Substitutions in a nanobody against a Streptomyces putative ATP/GTP-binding protein

The surface covered by the binder was a mostly helical face of a putative ATP/GTP-binding protein from Streptomyces, where acidic and basic side chains lay among leucines and smaller nonpolar residues. The binder was a nanobody. All structures and outcomes described here were predicted by a model, and none was measured.

Target sequence: MGWGDPLTLTVASNLNGCLSALGAHEEARRQCEEAVRRSRLALGPDDPRTLRAASNLAIFLRRLDDHQAALAVWEDTLLRYRRVLGEDHPDTLHAKRDLVALLRAMGEDDRAHAVAGEPPAGP

Starting nanobody: QVQLVESGGGLVQPGRSLRLSCAASGYPLSKSATAWYRQAPGKQRELVASITSLGKTDYADSVKGRFTISRDNGKNTVYLQMNSLKPEDTAVYYCNVGFTPYWGQGTQVTVSS

Computed backbone of the complex, before any changes:
Amino acid sequence: MGWGDPLTLTVASNLNGCLSALGAHEEARRQCEEAVRRSRLALGPDDPRTLRAASNLAIFLRRLDDHQAALAVWEDTLLRYRRVLGEDHPDTLHAKRDLVALLRAMGEDDRAHAVAGEPPAGP
Amino acid sequence: QVQLVESGGGLVQPGRSLRLSCAASGYPLSKSATAWYRQAPGKQRELVASITSLGKTDYADSVKGRFTISRDNGKNTVYLQMNSLKPEDTAVYYCNVGFTPYWGQGTQVTVSS
Repeated sequence: MGWGDPLTLTVASNLNGCLSALGAHEEARRQCEEAVRRSRLALGPDDPRTLRAASNLAIFLRRLDDHQAALAVWEDTLLRYRRVLGEDHPDTLHAKRDLVALLRAMGEDDRAHAVAGEPPAGP
Repeated sequence: QVQLVESGGGLVQPGRSLRLSCAASGYPLSKSATAWYRQAPGKQRELVASITSLGKTDYADSVKGRFTISRDNGKNTVYLQMNSLKPEDTAVYYCNVGFTPYWGQGTQVTVSS
């Protein structure tokens, strides 16, 4: 198998693309953190735009497997959604579904079932 | 299943205090946010106090400085200390744990001269 095989070069190029995509996730996290900080200072912590920025941050924290940080952001964000928009507002319900997805990603299936309003799995 | 029992309400004069309790079973309070809500006749239910799983507290502006939420993980119970009560605080008070759809019957607080 010789060096310079076109298939080998194609695989190496695709791997570099994958590594660049992973780096983009950390940069996206930093941008989301800054957006939340700026929005809290300019608009306050309860402004819908601030809540959207916090939701984006929580999504990227989950993608990076930083589940405890994601949970902390989601709890605060969802409490504020409920206060500002009410528990039945579409944006509040979306945030709740995202919390359920996070709990499932953490292996917390019984908690996820309880939050979703589903019966527990049983013994 | 998740069950919530609110207690500690009553009829009190303005300026007095009450302490509400919410005992939970079937869900550990230490692992999730817990909040107190209230609903006055003819009004929407409003969140008045919350505590996150990590212990961060927040309050509605109308009760800030007068109400304090706390949690006893050993008793799986959350409390609402309500000081300097006003007639505007009259409502049925409910707790909610973990953002679940489960609600208790609530406990009535009436503040009247």

Numbering runs sequentially along each chain, not by an antibody scheme, and residues belong to the binder unless marked as the target's. Each round modified the current lead, the best design so far, beginning with the starting nanobody.

Round 1 tried Y27A/D58E. Tyr27 in CDR1 had rested against target Arg111 and Ala114, while Asp58 in CDR2 formed salt bridges with target Arg80 and Arg83. Carrying both substitutions, the binder formed a weaker predicted interaction than the current lead. Ala27 made no lasting contact, and Glu58 kept only the bridge to target Arg80 while approaching target Asp76. Lost aromatic packing, repulsion between acids, or both may have been responsible.

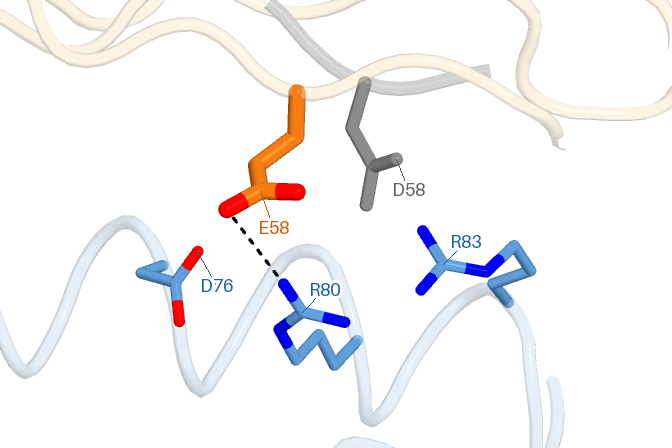
D58E beside target Asp76, Arg80 and Arg83, with the old side chain gray, the new one orange and target residues blue. Each close-up shows one of several predicted models, with close polar atoms joined by dashes; the text counts only contacts that most of the models share.

Round 2 introduced A35F/T100F. Ala35 had grazed target Leu79, and Thr100 in CDR3 lay against target Ala114 and Val115. With this pair, the modelled association seemed to deteriorate sharply. No reliable pose emerged, perhaps because at least one site lacked room for a ring.

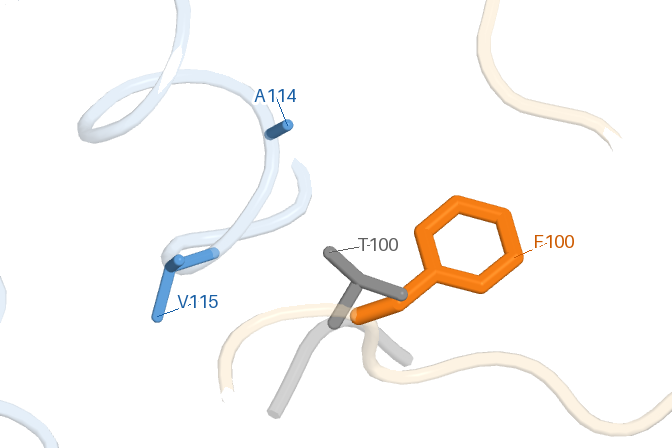
T100F near target Ala114 and Val115, with the variant overlaid on the earlier pose.

Round 3 tested A33Y in CDR1, where Ala33 had touched target Glu75 and hydrogen-bonded to it through the backbone. The takeaway was that predicted binding deteriorated greatly. The binder could not be placed with confidence, suggesting that tyrosine was too large for so close an approach.

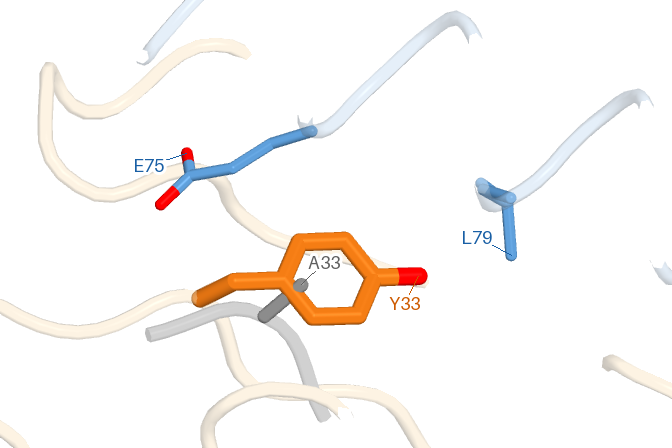
A33Y with target Glu75 and Leu79.

Round 4 made S50I at a CDR2 serine that sat against target Leu79. In this variant, computed recognition was far poorer than in the current lead, and the pose was uncertain. Isoleucine ordinarily suits a leucine neighbour, but its branched side chain probably did not fit.

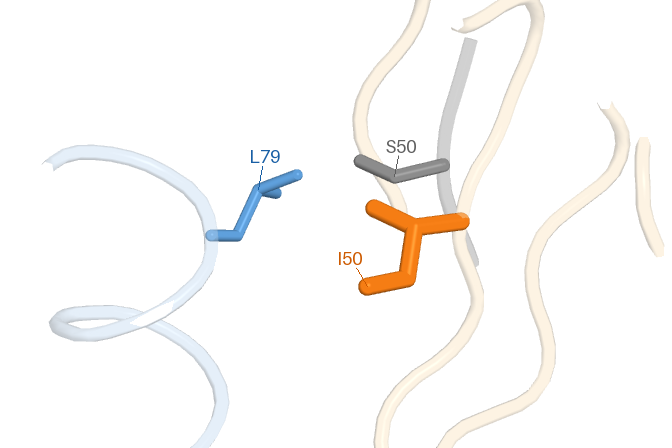
S50I beside target Leu79.

Round 5 tried F99V in CDR3. Phe99 had nestled among target Glu75, Leu78, Leu79, Arg82 and Leu99, its backbone hydrogen-bonding to target Arg82 and Lys96. Carrying F99V, the binder was predicted to interact far more weakly than the current lead. No dependable pose remained, and valine was probably too short to fill the ring's space.

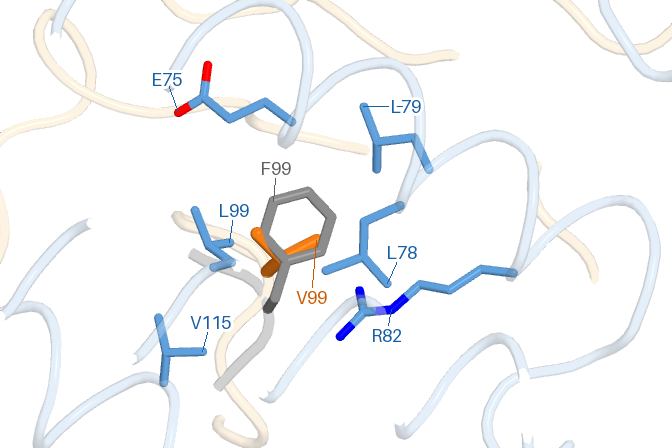
F99V among target Glu75, Leu78, Leu79, Arg82 and Leu99.

Round 6 combined K31A/Y102R. Lys31 in CDR1 had met target Arg111 through packing and a backbone hydrogen bond, while Tyr102 in CDR3 brushed target Ala114, Gly117 and Glu118. With these substitutions, the predicted association seemed to deteriorate. Ala31 kept the backbone bond without the packing, and Arg102 found no steady partner. The framework salt bridge from Arg45 to target Glu87 also disappeared. Lost packing may have mattered, although neither substitution was isolated.

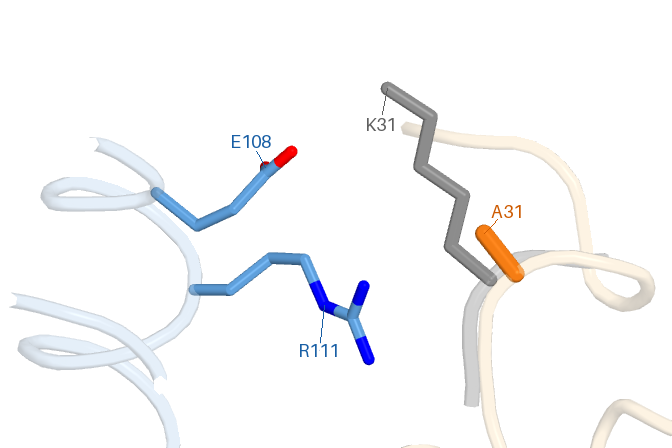
K31A with target Glu108 and Arg111.

Round 7 paired N96S/Y102W, replacing a CDR3 asparagine that hydrogen-bonded to target Arg82 and the lightly engaged Tyr102. The upshot was that predicted binding deteriorated. Trp102 leaned on target Ala114, but Ser96 scarcely reached target Arg82. The added packing apparently did not offset the losses, which again included the Arg45 bridge.

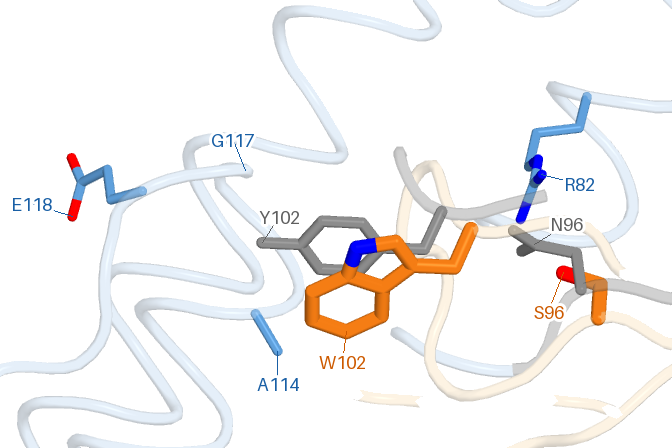
N96S/Y102W with target Arg82, Ala114, Gly117 and Glu118.

Round 8 tried Y27W/Y102R, enlarging the ring that lay on target Arg111 and Ala114 and putting a charge at the interface edge. In this variant, modelled recognition was much poorer than in the current lead. Trp27 kept those partners and Arg102 had no stable one, but the binder shifted. Despite new contacts elsewhere, target Glu75 lost its bond to Ala33 and its packing with Phe99, which may explain the decline.

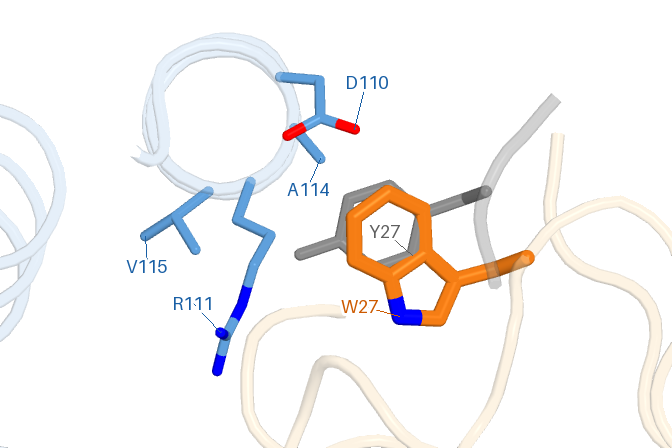
Y27W with target Asp110, Arg111, Ala114 and Val115.

Round 9 introduced G98E/Y102F. Gly98 had only skimmed target Val115, and Tyr102 was similarly peripheral. Carrying the pair, the binder formed a far weaker computed interaction than the current lead. It had no trustworthy pose, possibly because glutamate crowded the loop beside Phe99 or restricted a backbone shape that glycine allowed.

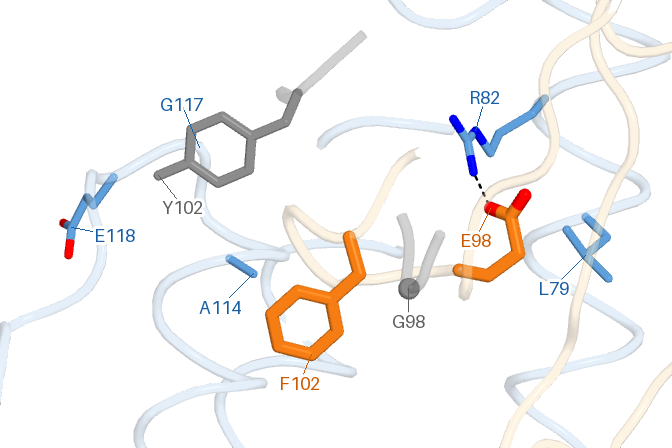
G98E/Y102F with target Leu79, Arg82, Ala114, Gly117 and Glu118.

Round 10 tested F99H at the ring lodged among the target's leucines. With histidine there, the predicted association seemed to deteriorate severely. His99 retained much of the packing and hydrogen-bonded to target Arg82 and the backbone of target Glu75, while the Arg45 bridge was lost. The new bonds probably could not repay the cost of burying a smaller, more polar ring.

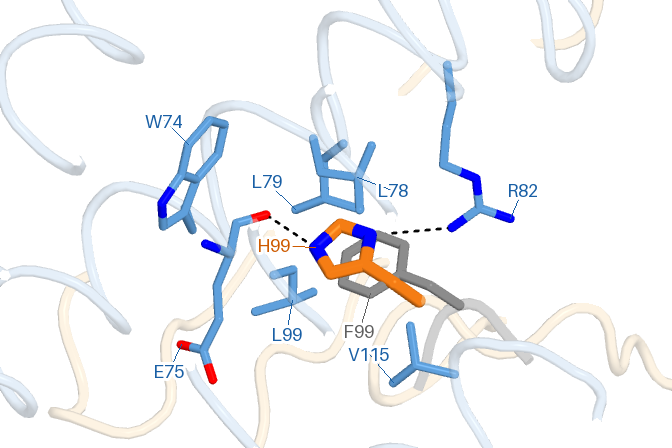
F99H among target Glu75, Leu78, Leu79, Arg82 and Leu99.

Round 11 combined K31Q/F99V, altering the contacts with target Arg111 and the leucine patch. The takeaway was a large fall in predicted binding. No convincing pose was found, and since F99V alone had behaved likewise, little could be learned about Gln31.

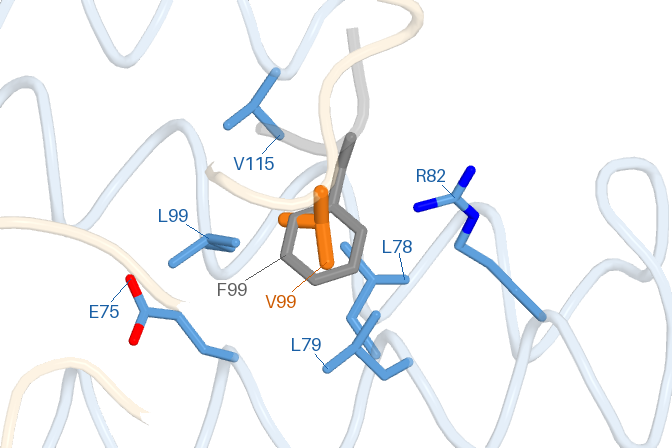
F99V with target Leu78, Leu79, Arg82 and Leu99.

Round 12 made F99Y/Y102N, changing both the enclosed and the peripheral ring of CDR3. In this variant, predicted recognition was far poorer than in the current lead, and the binder's position was unresolved. The added hydroxyl of Tyr99 may have fitted badly among the leucines, although Asn102 could have contributed.

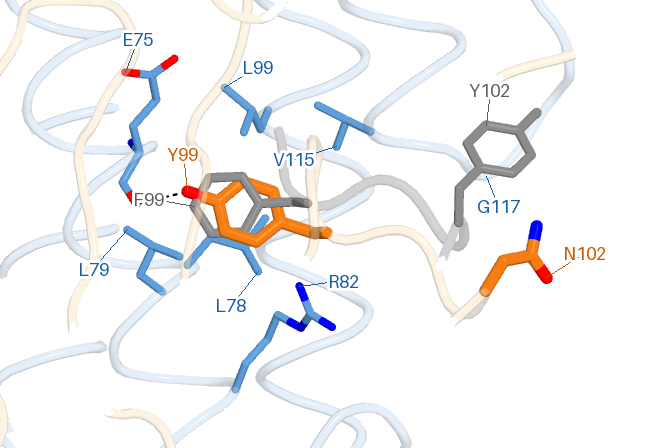
F99Y/Y102N with target Glu75, Leu78, Leu79, Leu99 and Gly117.

Round 13 tried S50E/K56H in CDR2. Ser50 had touched target Leu79, while Lys56 formed a salt bridge with target Asp76 near the like-charged target Arg80. Carrying both, the binder was expected to interact much more weakly than the current lead. No reliable pose resulted. A larger, charged group against leucine and loss of the lysine's charge were both plausible causes.

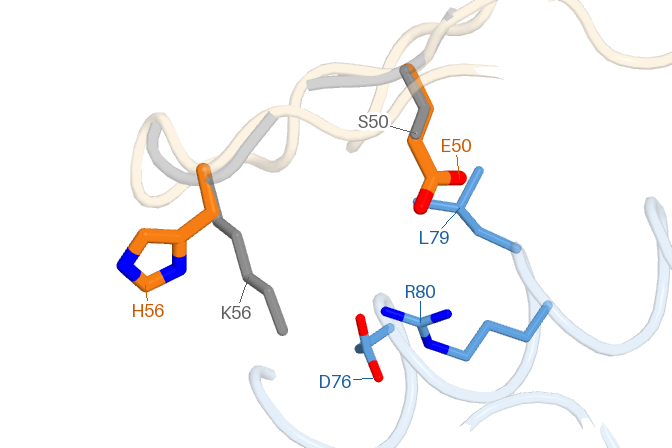
S50E/K56H near target Asp76, Leu79 and Arg80, with the variant overlaid on the earlier pose.

Round 14 introduced S50G/Y102H, removing the side chain against target Leu79 and replacing the tyrosine that brushed target Ala114, Gly117 and Glu118. With this pair, the modelled association seemed to improve, and the variant became the current lead. Gly50 hardly touched target Leu79, His102 had no persistent contact, and Tyr27 left target Ala114. However, Thr52 and Lys56 now packed against target Asp76, and Asp58 against target Arg80. Glycine may have let CDR2 settle closer, but neither substitution could be credited alone.

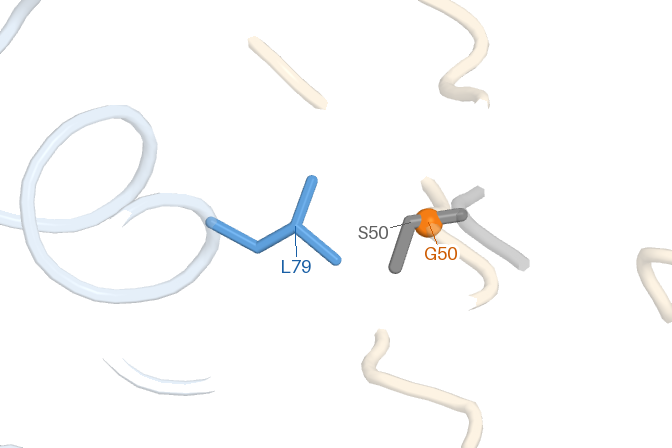
S50G beside target Leu79.

Round 15 added S53R/L54D to that lead. Ser53 had held target Glu75 through backbone and side-chain hydrogen bonds, and Leu54 grazed target Ala72. In short, predicted binding deteriorated greatly, leaving no credible pose. Arginine probably could not reproduce serine's short-range bonding despite its complementary charge, and Asp54 may have been unwelcome near the target's acids.

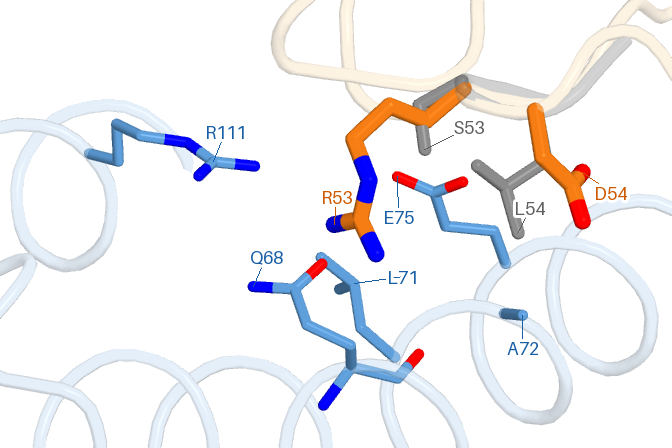
S53R/L54D near target Ala72, Glu75 and Arg111, with the variant overlaid on the earlier pose.

Round 16 tested N96Q/G98W, at residues that only lightly touched target Arg82 and Val115, respectively, in the current lead. In this variant, computed recognition was far poorer. The binder could not be placed reliably, and as in round 9, added bulk near Phe99 may have disrupted CDR3.

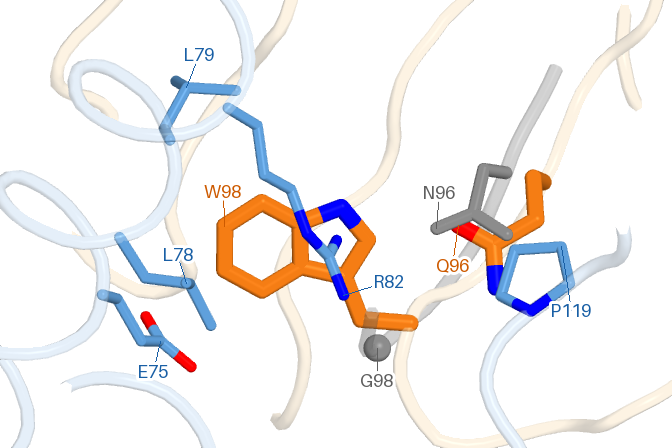
N96Q/G98W with target Glu75, Leu78, Leu79, Arg82 and Pro119.

Round 17 made F99L, with Phe99 still seated in the target's leucine patch. Carrying leucine, the binder formed a far weaker predicted interaction than the current lead. The lack of a dependable pose suggested that this site needed the size and flat shape of the ring as well as its hydrophobicity.

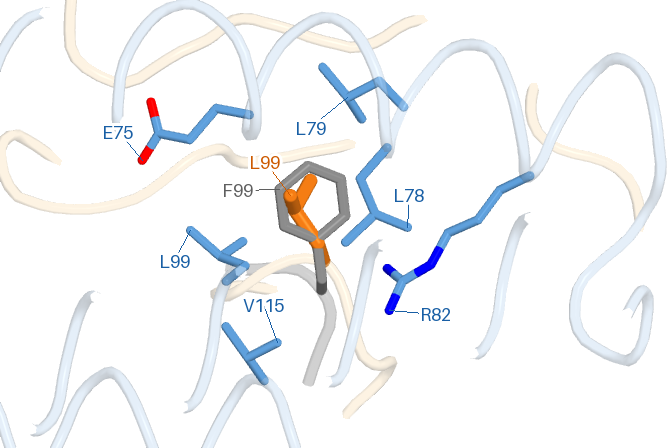
F99L among target Glu75, Leu78, Leu79, Arg82 and Leu99.

Round 18 tried T100P, where Thr100 had rested on target Ala114. With proline, the predicted association seemed to deteriorate steeply. Pro100 only grazed target Gly117, and the binder moved, taking Phe99 off target Glu75 and Leu79 and onto target Glu87. Proline's constrained backbone probably unseated the neighbouring ring.

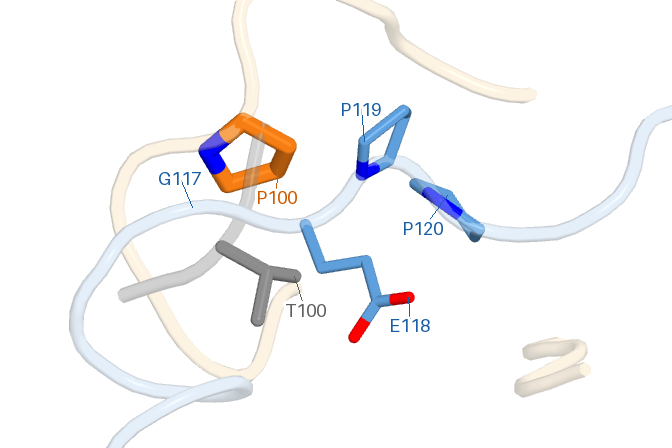
T100P near target Gly117, Glu118, Pro119 and Pro120, with the old binder overlaid on the new pose.

Round 19 tested D58S. Asp58 had packed against target Arg80 and formed salt bridges with it and target Arg83. The takeaway was that predicted binding improved, and D58S was kept. Ser58 merely brushed target Leu79, Arg80 and Arg83, while framework Tyr37 gained a hydrogen bond to target Glu87. These contacts did not fully explain the gain, although the bridges may have repaid little of the cost of stripping water from their charges.

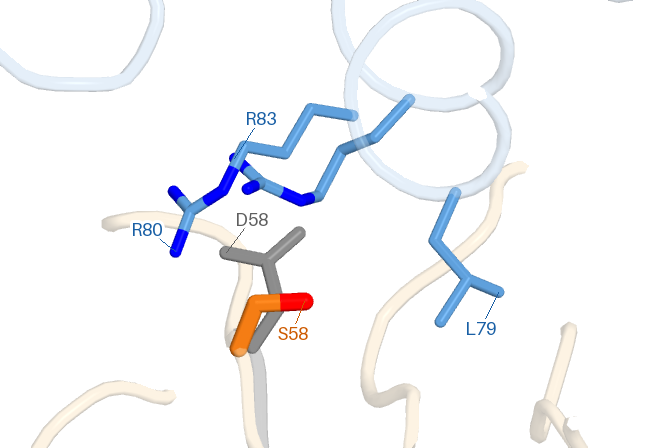
D58S with target Leu79, Arg80 and Arg83.

The best design overall carried S50G/D58S/Y102H and had a confidently predicted interface: QVQLVESGGGLVQPGRSLRLSCAASGYPLSKSATAWYRQAPGKQRELVAGITSLGKTSYADSVKGRFTISRDNGKNTVYLQMNSLKPEDTAVYYCNVGFTPHWGQGTQVTVSS

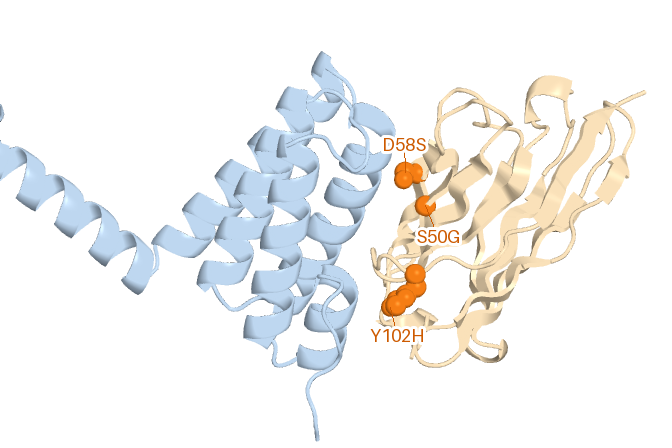
The final complex, with the target pale blue, the binder pale orange and side chains that differ from the start as orange spheres.

Against this target, the predictions favored phenylalanine at position 99, seated on target Leu78, Leu79 and Leu99, over aliphatic or more polar replacements. They also favored keeping compact Ala33 and hydrogen-bonding Ser53 against target Glu75. Supporting contacts, less cleanly tested or left untested, came from Tyr27 and Lys31 at target Arg111, Lys56 at target Asp76, and Tyr37 and Asn96 at target Arg82.

Small residues were preferred near target Leu79, with serine at 58 and glycine at 50, the latter tested only alongside His102. The predictions argued against bulk at 33 and 50, against proline at 100 and, from paired substitutions only, against enlarging Gly98. Overall, they favored a close fit around Phe99 over larger side chains or keeping every salt bridge.